# Shaping an antibody against an acyl carrier protein

The target was an acyl carrier protein from Desulfoluna, a member of a family that ferries acyl intermediates between enzymes. The site chosen on it was largely helical, with a few adjoining loops, and the binder was an antibody Fv.

Target: MTMEPVNTGDQPGKGFDGDNTIAFRKKEIQEALLEFITRNFMVERSDIKLDLSMIDEGIIDSFGLVEIVTFMESAFDMEVADDDMNRDNFGSVLKIVDYIHRQTDTDIPIRAVT

Starting design: VH: QVQLQESGPGLVKPSETLSLTCTVSGGSITSKKVQWGWIRQPPGKGLEWIGSILLEDFTNYNPSLKSRVTISVDTSKNQFSLKMNSMTAADTAVYYCARSSFERDPDSYRLIYAIFGYWGQGTLVTVSS VL: QSALTQPPSVSGAPGQRVAISCTGSSANIGAGNAVHWYQQLPRTAPKLLIYGNNKRPSGVPDRFSGSQSGTSASLVITGLQPEDEADYFCQSYDGSLLAQVFGTGTKVTVL

Backbone model:
């Protein structure tokens, strides 16, 4: 993965409201993740409670979690360490979004995953 | 070489809880690349998947058994366990622990999973008064 | 009944070809879920023979081959040997049962 340091001198408004930039980035991550989950597991968005465990709710199983991790690594150009795969990081959609955000550079575009 | 060995009682009374342990040697139990499962076989009959666990927290159970089954991991001993409540004569079987893996098919790009490549020798559990 | 049905037995003479069917449904093999095959010699644990419909693990002779079409799969043994006498089980995920399912099993007898 090739990343450049963030230099935002040319980008109007980025430093203007840092909290809004973080919220927008997390929303981008969330939308990409939900699109993958709904297409890959053939579930409706209304079936997914963002703050609850998808495994406990019966939306996916442990094999489905492997598919999500594989998607995350490709779509967000990241590596998921074995020790990071726990319920604190993967216990809900919202927790996964927070984990991705902590592990990635916010200026790198989300890659399309086929 | 990864090896799996079941241990536990061979005889369980009706209504009691079965507790089996699988000791893994030659490799770590904590890897996102594999899952650890229990599969049983009644004498002279076919195989039934009981459940699997990914790492320490991510279990998947056969819904026909889910209400009475728990699979757990003890990383300090490199072991995983099966607990099955309310045993009956219908639960008499050889119980196998197994390691499954997955790989991405380079042609279709789909994941091929639940590939049970490593099995313990099996332990017979008889449910009888 | 099992979601994956196999003939109870097949037989062949040494050197012959035998085929074992695994008949499923739109909920399992027909959904595109991969089929794995296991060989179980008498009084032993199952051993992985074929995975991903047609892939052979290291150490499995090339006289074992697998295929899938529609809602069914097939295991073919060519050049049948006496040591091939065993029980054979297919496996696939069933989305209706939400479970890994094994076939009913086929005993191969070498005549």
């Amino acid at each position: 993965m090739t990343m450049e340091p963030v230099n935002t001198g040319d980008q109007p408004g980025k430093g203007f409201d840092g909290d809004n930039t973080i919220a927008f980035r997390k929303k981008e991550i969330q939308e990409a993740l939900l699109e993958f989950i709904t297409r890959n597991f053939m579930v409706e968005r209304s079936d997914i409670k963002l703050d609850l465990s998808m495994i406990d709710e019966g939306i996916i199983d442990s094999f489905g979690l492997v598919e999500i991790v594989t998607f995350m690594e490709s779509a967000f150009d990241m590596e998921v360490a074995d020790d990071d795969m726990n319920r604190d990081n993967f216990g809900s959609v919202l927790k996964i979004v927070d984990y991705i955000h902590r592990q990635t550079d916010t200026d790198i575009p989300i890659r399309a995953v086929t | 070489q990864v090896q799996l060995q079941e241990s536990g009682p061979g005889l369980v009374k009706p209504s009691e809880t079965l507790s089996l342990t699988c000791t893994v040697s030659g490799g770590s139990i904590t890897s996102k690349k594999v899952q650890w499962g229990w599969i049983r076989q009644p004498p002279g009959k076919g195989l039934e998947w009981i459940g699997s666990i990914l790492l320490e927290d991510f279990t998947n159970y056969n819904p026909s058994l889910k209400s009475r089954v728990t699979i757990s991991v003890d990383t300090s001993k490199n072991q995983f366990s099966l607990k099955m409540n309310s045993m009956t004569a219908a639960d008499t079987a050889v119980y196998y622990c197994a390691r499954s893996s997955f790989e991405r098919d380079p042609d279709s790009y789909r994941l091929i999973y639940a590939i049970f490549g490593y099995w313990g020798q099996g332990t017979l559990v008889t449910v009888s008064s | 009944q099992s979601a994956l049905t196999q003939p109870p037995s097949v037989s062949g003479a040494p050197g012959q070809r035998v085929a074992i069917s695994c008949t499923g449904s739109s909920a399992n093999i027909g959904a595109g879920n991969a089929v794995h095959w296991y060989q179980q010699l008498p009084r032993t644990a199952p051993k992985l023979l074929i995975y991903g419909n047609n892939k052979r693990p290291s150490g499995v002779p090339d006289r074992f081959s697998g295929s899938q079409s529609g809602t069914s799969a097939s295991l073919v043994i060519t050049g049948l040997q006496p040591e091939d006498e065993a029980d054979y089980f297919c496996q696939s995920y069933d989305g209706s049962l939400l479970a890994q399912v094994f076939g009913t099993g086929t005993k191969v007898t070498v005549l």

Residues are numbered sequentially along each chain, without an antibody numbering scheme. All structures and binding changes here were predicted by computation, and none was checked by measurement.

The site mixed hydrophobic target residues, including Ile55, Phe63, Leu65, Val66, Met85 and Phe90, with the acidic Asp61, Glu67, Glu73 and Asp82. The starting design met it with all three heavy-chain CDRs. Each variant was made from the best design so far, called the reference, and compared with it.

## Tyrosine in place of heavy Leu54

Tyrosine in place of heavy Leu54, in CDR-H2, was predicted to impair binding. The leucine had only grazed target Ser62, Leu65, Val66 and Met85, and the variant could not be placed reliably on the target. A large, rigid ring may not have fitted among those neighbors.

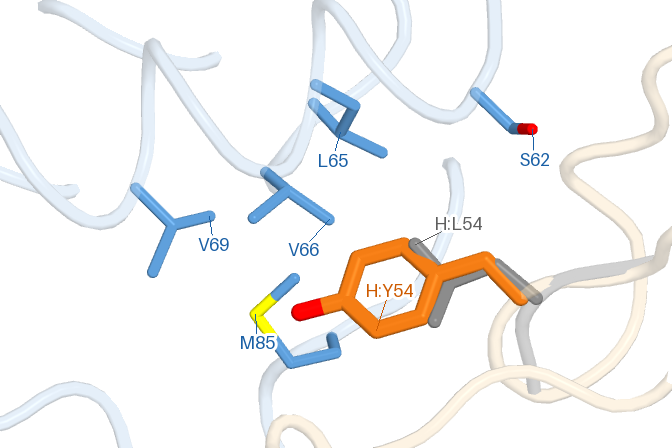
Tyrosine in place of heavy Leu54 near target Ser62, Leu65, Val66 and Met85, with the old side chain gray, the new one orange and target residues blue. Throughout, dashed lines are the polar contacts of just the one model drawn; a bond that most other predictions lack is treated as absent in the text.

## Lysine in place of heavy Ser100

In CDR-H3, lysine in place of heavy Ser100 was predicted to be harmful. The serine had lain just within reach of target Phe63; with lysine, no dependable binding geometry emerged. A long, charged side chain was plausibly a poor neighbor for that hydrophobic ring.

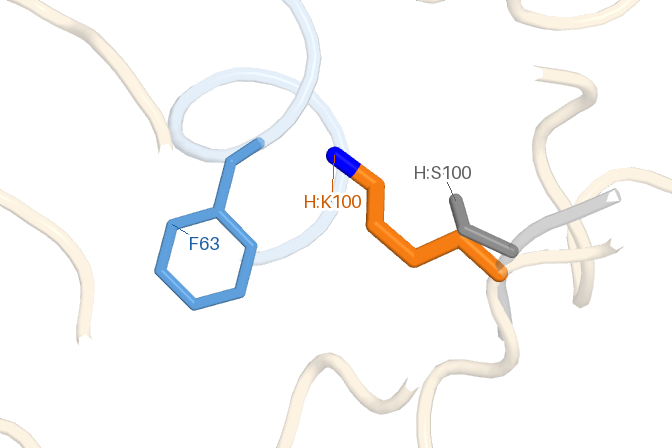
Lysine in place of heavy Ser100, with target Phe63.

## Methionine in place of heavy Leu111

Methionine in place of heavy Leu111, also in CDR-H3, was predicted to be harmless, though no help. Leucine had rested against target Val66 and Glu67. Methionine kept only Glu67, while heavy Gln35 gained packing against target Ser62. Either hydrophobic side chain apparently served, and leucine stayed.

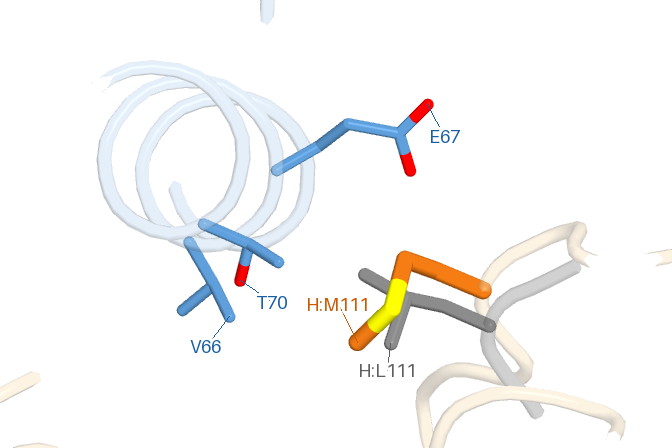
Methionine in place of heavy Leu111, with target Val66, Glu67 and Thr70.

## Arginine in place of heavy Ser31

The prediction for arginine in place of heavy Ser31, in CDR-H1, was impaired binding. Serine had just brushed target Asp82. Although arginine can pair with aspartate, the modelled complex became uncertain, so a nearby opposite charge was evidently not enough.

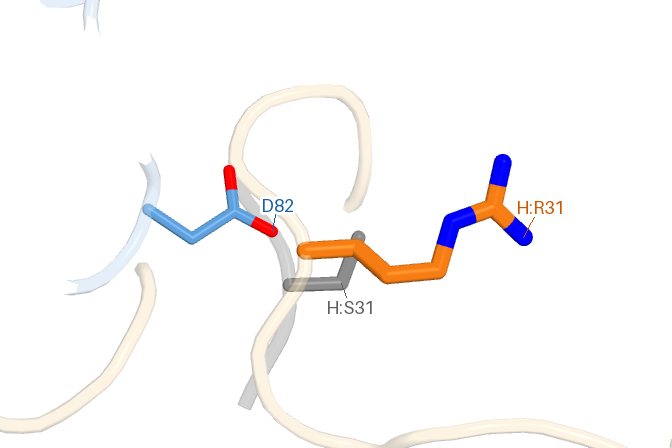
Arginine in place of heavy Ser31, with target Asp82.

## Aspartate in place of heavy Asn60

Aspartate in place of heavy Asn60, in CDR-H2, was predicted to improve binding, and this variant became the reference. Asparagine had hydrogen-bonded to target Asp61. Aspartate instead settled against target Ser62, bonding to both its backbone and its side chain. Heavy Leu54 also gained packing against Ser62, and heavy Lys32 against target Val80.

A carboxylate is a strong acceptor for backbone amides and hydroxyls. That fit probably outweighed the cost of sitting near the like charge of target Asp61.

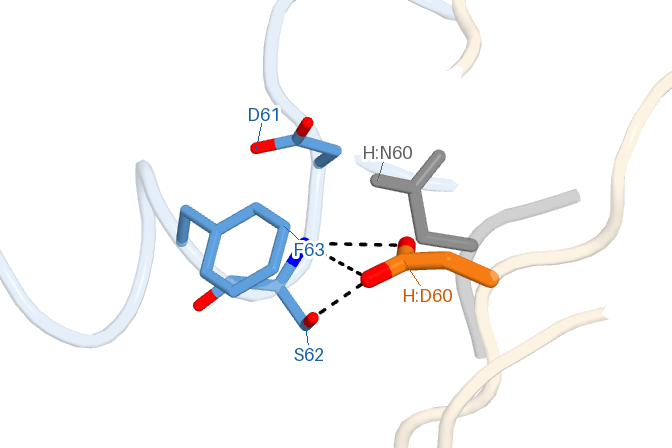
Aspartate in place of heavy Asn60, with target Asp61, Ser62 and Phe63.

## Tyrosine in place of heavy Phe58

Putting tyrosine in place of heavy Phe58, in CDR-H2, was predicted to be harmful. Phenylalanine had nestled against target Ile55, Leu65, Met85 and Asn86. Tyrosine kept the first two and hydrogen-bonded to the Met85 backbone, but heavy Asp57 lost its bond to the backbone of target Arg87. Accommodating the hydroxyl seemingly cost more than it returned.

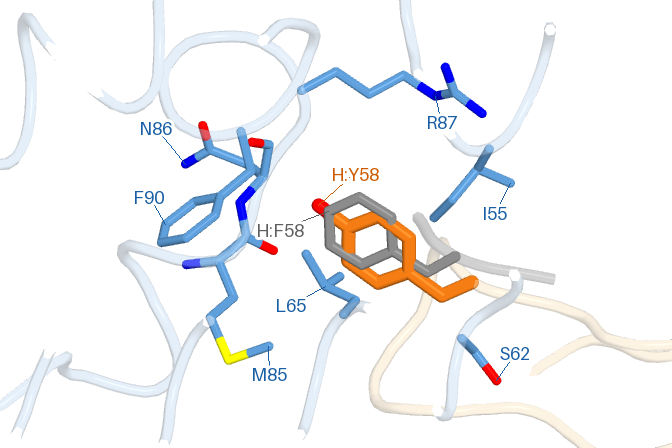
Tyrosine in place of heavy Phe58, with target Ile55, Leu65, Met85 and Asn86.

## Serine in place of heavy Asp57

Next door, serine in place of heavy Asp57 was predicted to leave binding about the same. Aspartate had lain against target Arg87 and bonded to its backbone. Serine kept the packing and bonded to Arg87 through its own backbone, while heavy Lys32 slipped away from target Val80. The negative charge thus looked dispensable, but with no gain, aspartate remained.

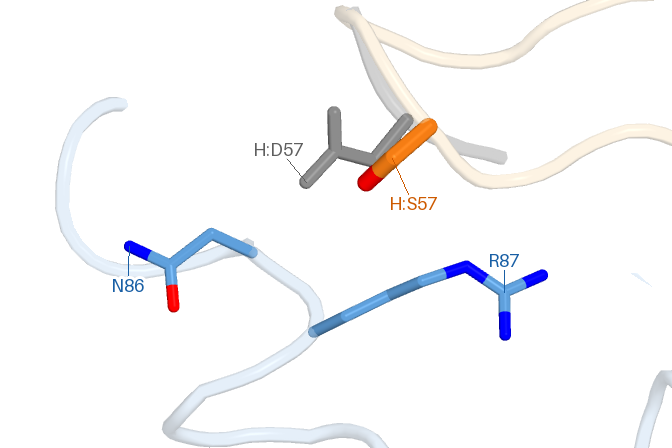
Serine in place of heavy Asp57, with target Asn86 and Arg87.

## Isoleucine in place of heavy Phe58

Isoleucine in place of heavy Phe58 was predicted to impair binding. Of the ring's target partners, it reached only Leu65. Heavy Lys32 lost its salt bridge to target Asp82 and its packing against Met85, and heavy Leu54 parted from target Ser62.

A new salt bridge from heavy Asp57 to target Arg87 and a hydrogen bond from light Tyr93 to target Asp61 did not compensate. The smaller, branched side chain probably could not cover the patch as a flat ring did.

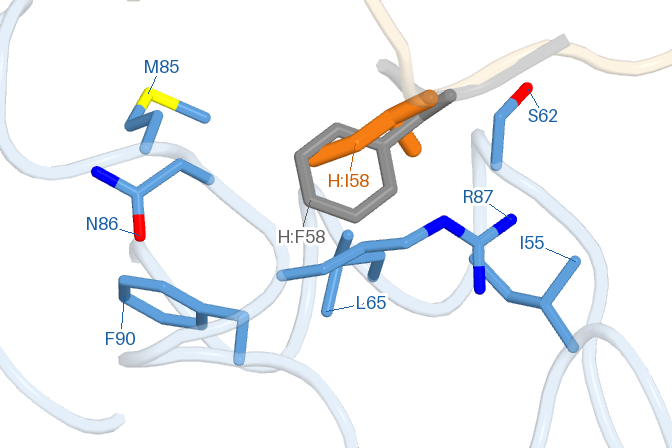
Isoleucine in place of heavy Phe58, with target Ile55, Leu65, Met85 and Asn86.

## Leucine in place of heavy Lys32

With leucine in place of heavy Lys32, in CDR-H1, binding was predicted to be severely impaired. Lysine had formed a salt bridge with target Asp82, bonded to the Val80 backbone and lain along Met85. The variant had no trustworthy placement. Leucine could offer hydrophobic contact, but it lacked the charged tip that likely anchored this loop.

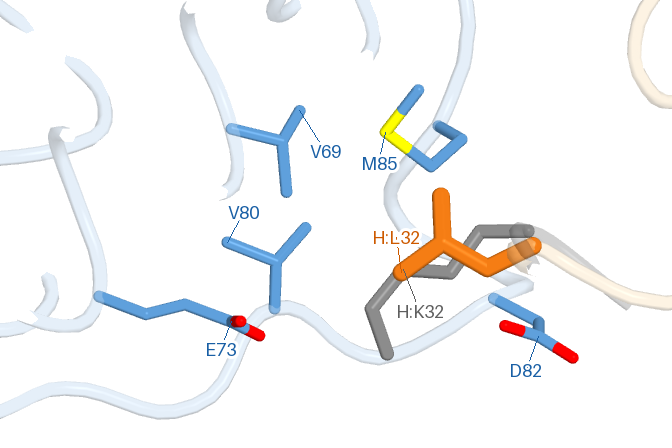
Leucine in place of heavy Lys32, with target Glu73, Val80, Asp82 and Met85.

## Isoleucine in place of heavy Ser31

Isoleucine in place of heavy Ser31 was predicted to be harmful. Both side chains made only glancing contact with target Asp82, so the contacts did not explain the result. Taken with the arginine variant, it hinted that this position preferred something small.

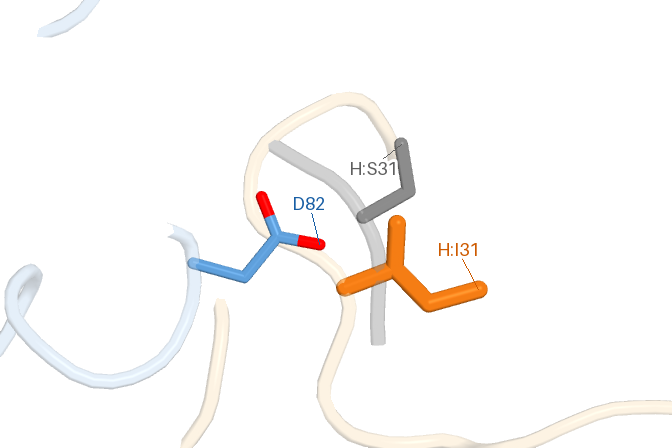
Isoleucine in place of heavy Ser31, with target Asp82.

## Tyrosine in place of heavy Asp60

Tyrosine in place of heavy Asp60 was predicted to do great harm. Aspartate had been hydrogen-bonded closely to target Ser62, whereas the variant yielded no credible complex. The substitution removed the like charge beside target Asp61, but a bulky ring presumably could not reproduce those short-range bonds.

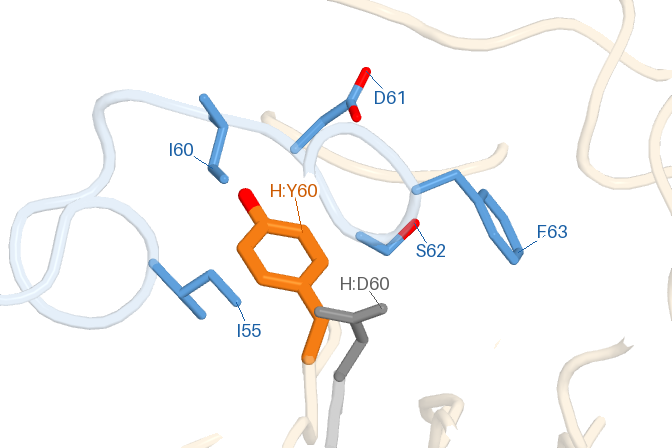
Tyrosine in place of heavy Asp60, with target Asp61, Ser62 and Phe63.

## Histidine in place of heavy Gln35

In CDR-H1, histidine in place of heavy Gln35 was predicted to be helpful, and it was carried into the reference. Like glutamine, it hydrogen-bonded to target Ser62 and leaned on Phe63. Elsewhere, heavy Arg104 gained a salt bridge to target Glu67, and heavy Lys32 lost packing against target Val80.

The unchanged local partners left the cause unclear. A compact, rigid imidazole may have held the hydrogen bond while fitting the aromatic neighbor better.

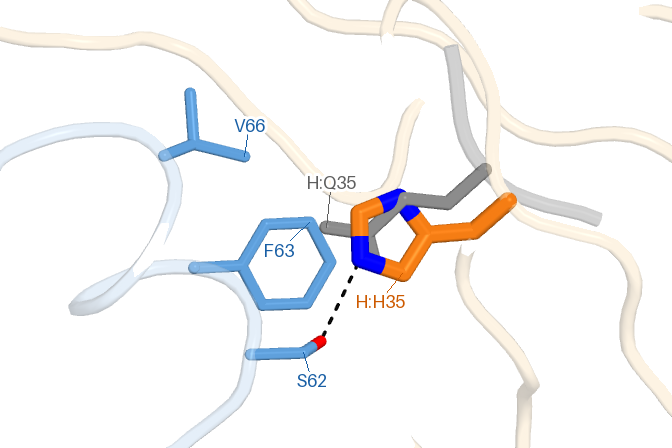
Histidine in place of heavy Gln35, with target Ser62, Phe63 and Val66.

## Arginine in place of heavy His35

Arginine in place of heavy His35 was predicted to impair binding sharply. Where histidine had engaged target Ser62 and Phe63, arginine left the antibody without a well-defined position. It can donate hydrogen bonds too, but was probably too long or too highly charged for a space that accepted glutamine and histidine.

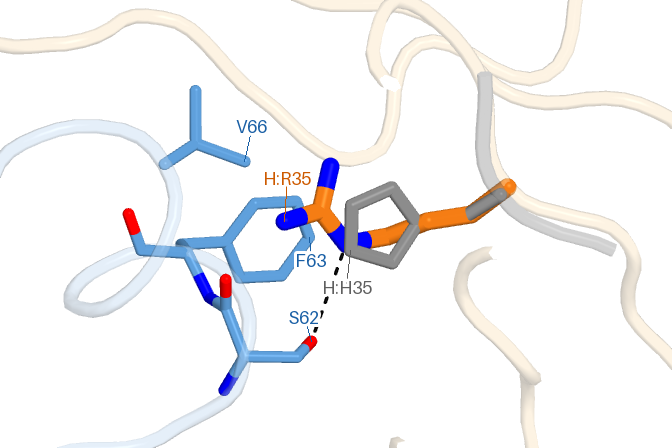
Arginine in place of heavy His35, with target Ser62, Phe63 and Val66.

## Tyrosine in place of heavy Phe58, alongside His35

On the reference that now carried heavy His35, tyrosine in place of heavy Phe58 was again predicted to be harmful. It retained most of the ring's packing and bonded to the backbones of target Met85 and Asn86, but lost Phe90. Heavy Asp57 also lost its hold on target Asn86 and Arg87. In both backgrounds, then, new hydrogen bonds here came with disruption next door.

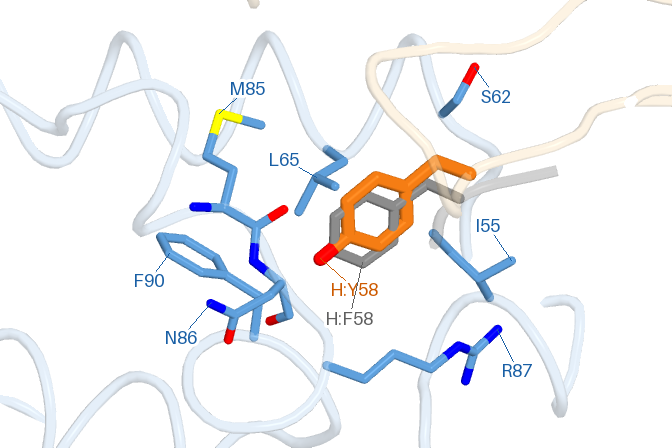
Tyrosine in place of heavy Phe58, with target Ile55, Leu65, Met85, Asn86 and Phe90.

## Glutamine in place of heavy Asp60

Glutamine in place of heavy Asp60 was predicted to be very harmful. The bonds to target Ser62 disappeared, leaving only packing against Asp61. Heavy Leu54 lost target Ser62, heavy Asp57 lost target Asn86, and the salt bridge between heavy Arg104 and target Glu67 broke. Since asparagine had been workable in the starting design, the extra length probably mattered as well as the missing charge.

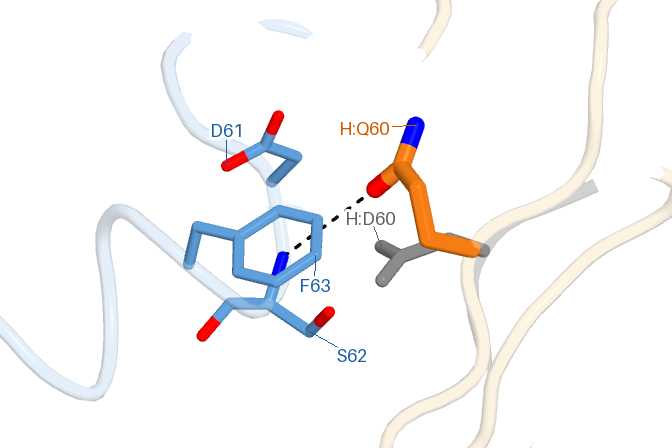
Glutamine in place of heavy Asp60, with target Asp61, Ser62 and Phe63.

## Arginine in place of heavy Tyr113

For arginine in place of heavy Tyr113, in CDR-H3, the prediction was improved binding, and the variant became the reference. Tyrosine had simply rested on target Phe63. Arginine kept that contact and added salt bridges to target Asp61 and Glu67, while heavy Arg104 gave up its own to Glu67. Heavy Phe102 gained contact with target Phe63, and heavy Tyr109 with target Thr114.

Arginine likely suited this spot because it could lie against the ring while its charge reached the flanking acids.

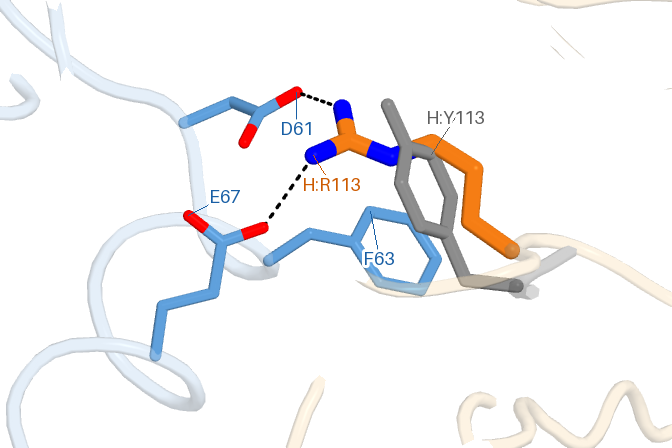
Arginine in place of heavy Tyr113, with target Asp61, Phe63 and Glu67.

## Lysine in place of heavy Asp57

Lysine in place of heavy Asp57 was predicted to impair binding greatly. Aspartate had fitted against target Asn86 and Arg87 and bonded to the Arg87 backbone; lysine scarcely reached Arg87. The new contacts of heavy Phe102 and Tyr109 vanished, although heavy His35 gained packing against target Ser62. Because serine had been tolerated, the likely problem was a long, positive side chain beside arginine, more than the loss of the acid.

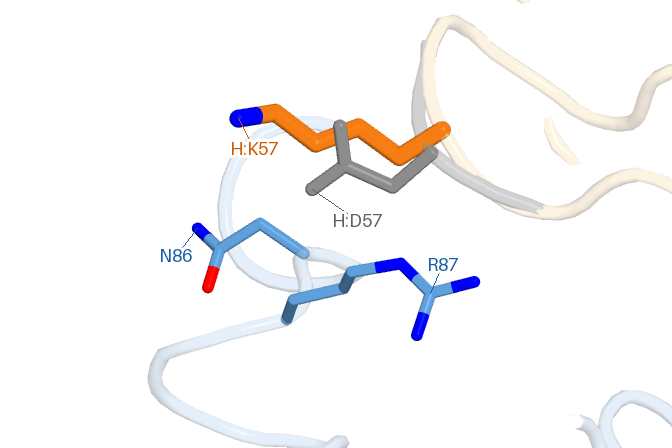
Lysine in place of heavy Asp57, with target Asn86 and Arg87.

## The resulting design

The best design carried three heavy-chain substitutions: aspartate in place of Asn60, histidine in place of Gln35 and arginine in place of Tyr113. It was predicted to bind far better than the starting design, and its interface was modelled with confidence.

Final design: VH: QVQLQESGPGLVKPSETLSLTCTVSGGSITSKKVHWGWIRQPPGKGLEWIGSILLEDFTDYNPSLKSRVTISVDTSKNQFSLKMNSMTAADTAVYYCARSSFERDPDSYRLIRAIFGYWGQGTLVTVSS VL: QSALTQPPSVSGAPGQRVAISCTGSSANIGAGNAVHWYQQLPRTAPKLLIYGNNKRPSGVPDRFSGSQSGTSASLVITGLQPEDEADYFCQSYDGSLLAQVFGTGTKVTVL

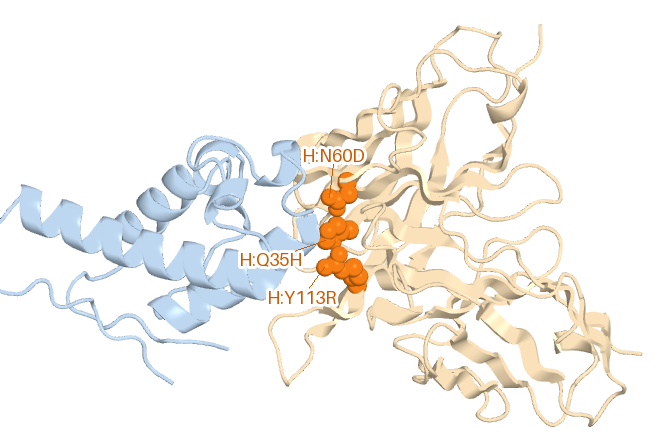
The whole final complex, with the target pale blue, the binder pale orange and the side chains that differ from the start as orange spheres.

## What this target wants from a binder

The predictions favored a close polar fit around target Ser62, with a short acceptor, best aspartate, at heavy 60 and histidine at heavy 35. They favored positive charge where it could reach the target's acids: arginine at heavy 113 for Asp61 and Glu67, and lysine at heavy 32, which paired with Asp82 or, in the final model, Glu73.

The target's hydrophobic patch of Ile55, Leu65, Met85 and Phe90 was best served by phenylalanine at heavy 58, without an added hydroxyl. Heavy 111 accepted leucine or methionine, and heavy 57 accepted the short side chains of aspartate or serine.

The predictions disfavored larger side chains at heavy 31, 54, 60 and 100, leucine at heavy 32, and long basic residues at heavy 35 and 57. Acidic as the site was, added positive charge was predicted to help only where it formed salt bridges while preserving the packing already there.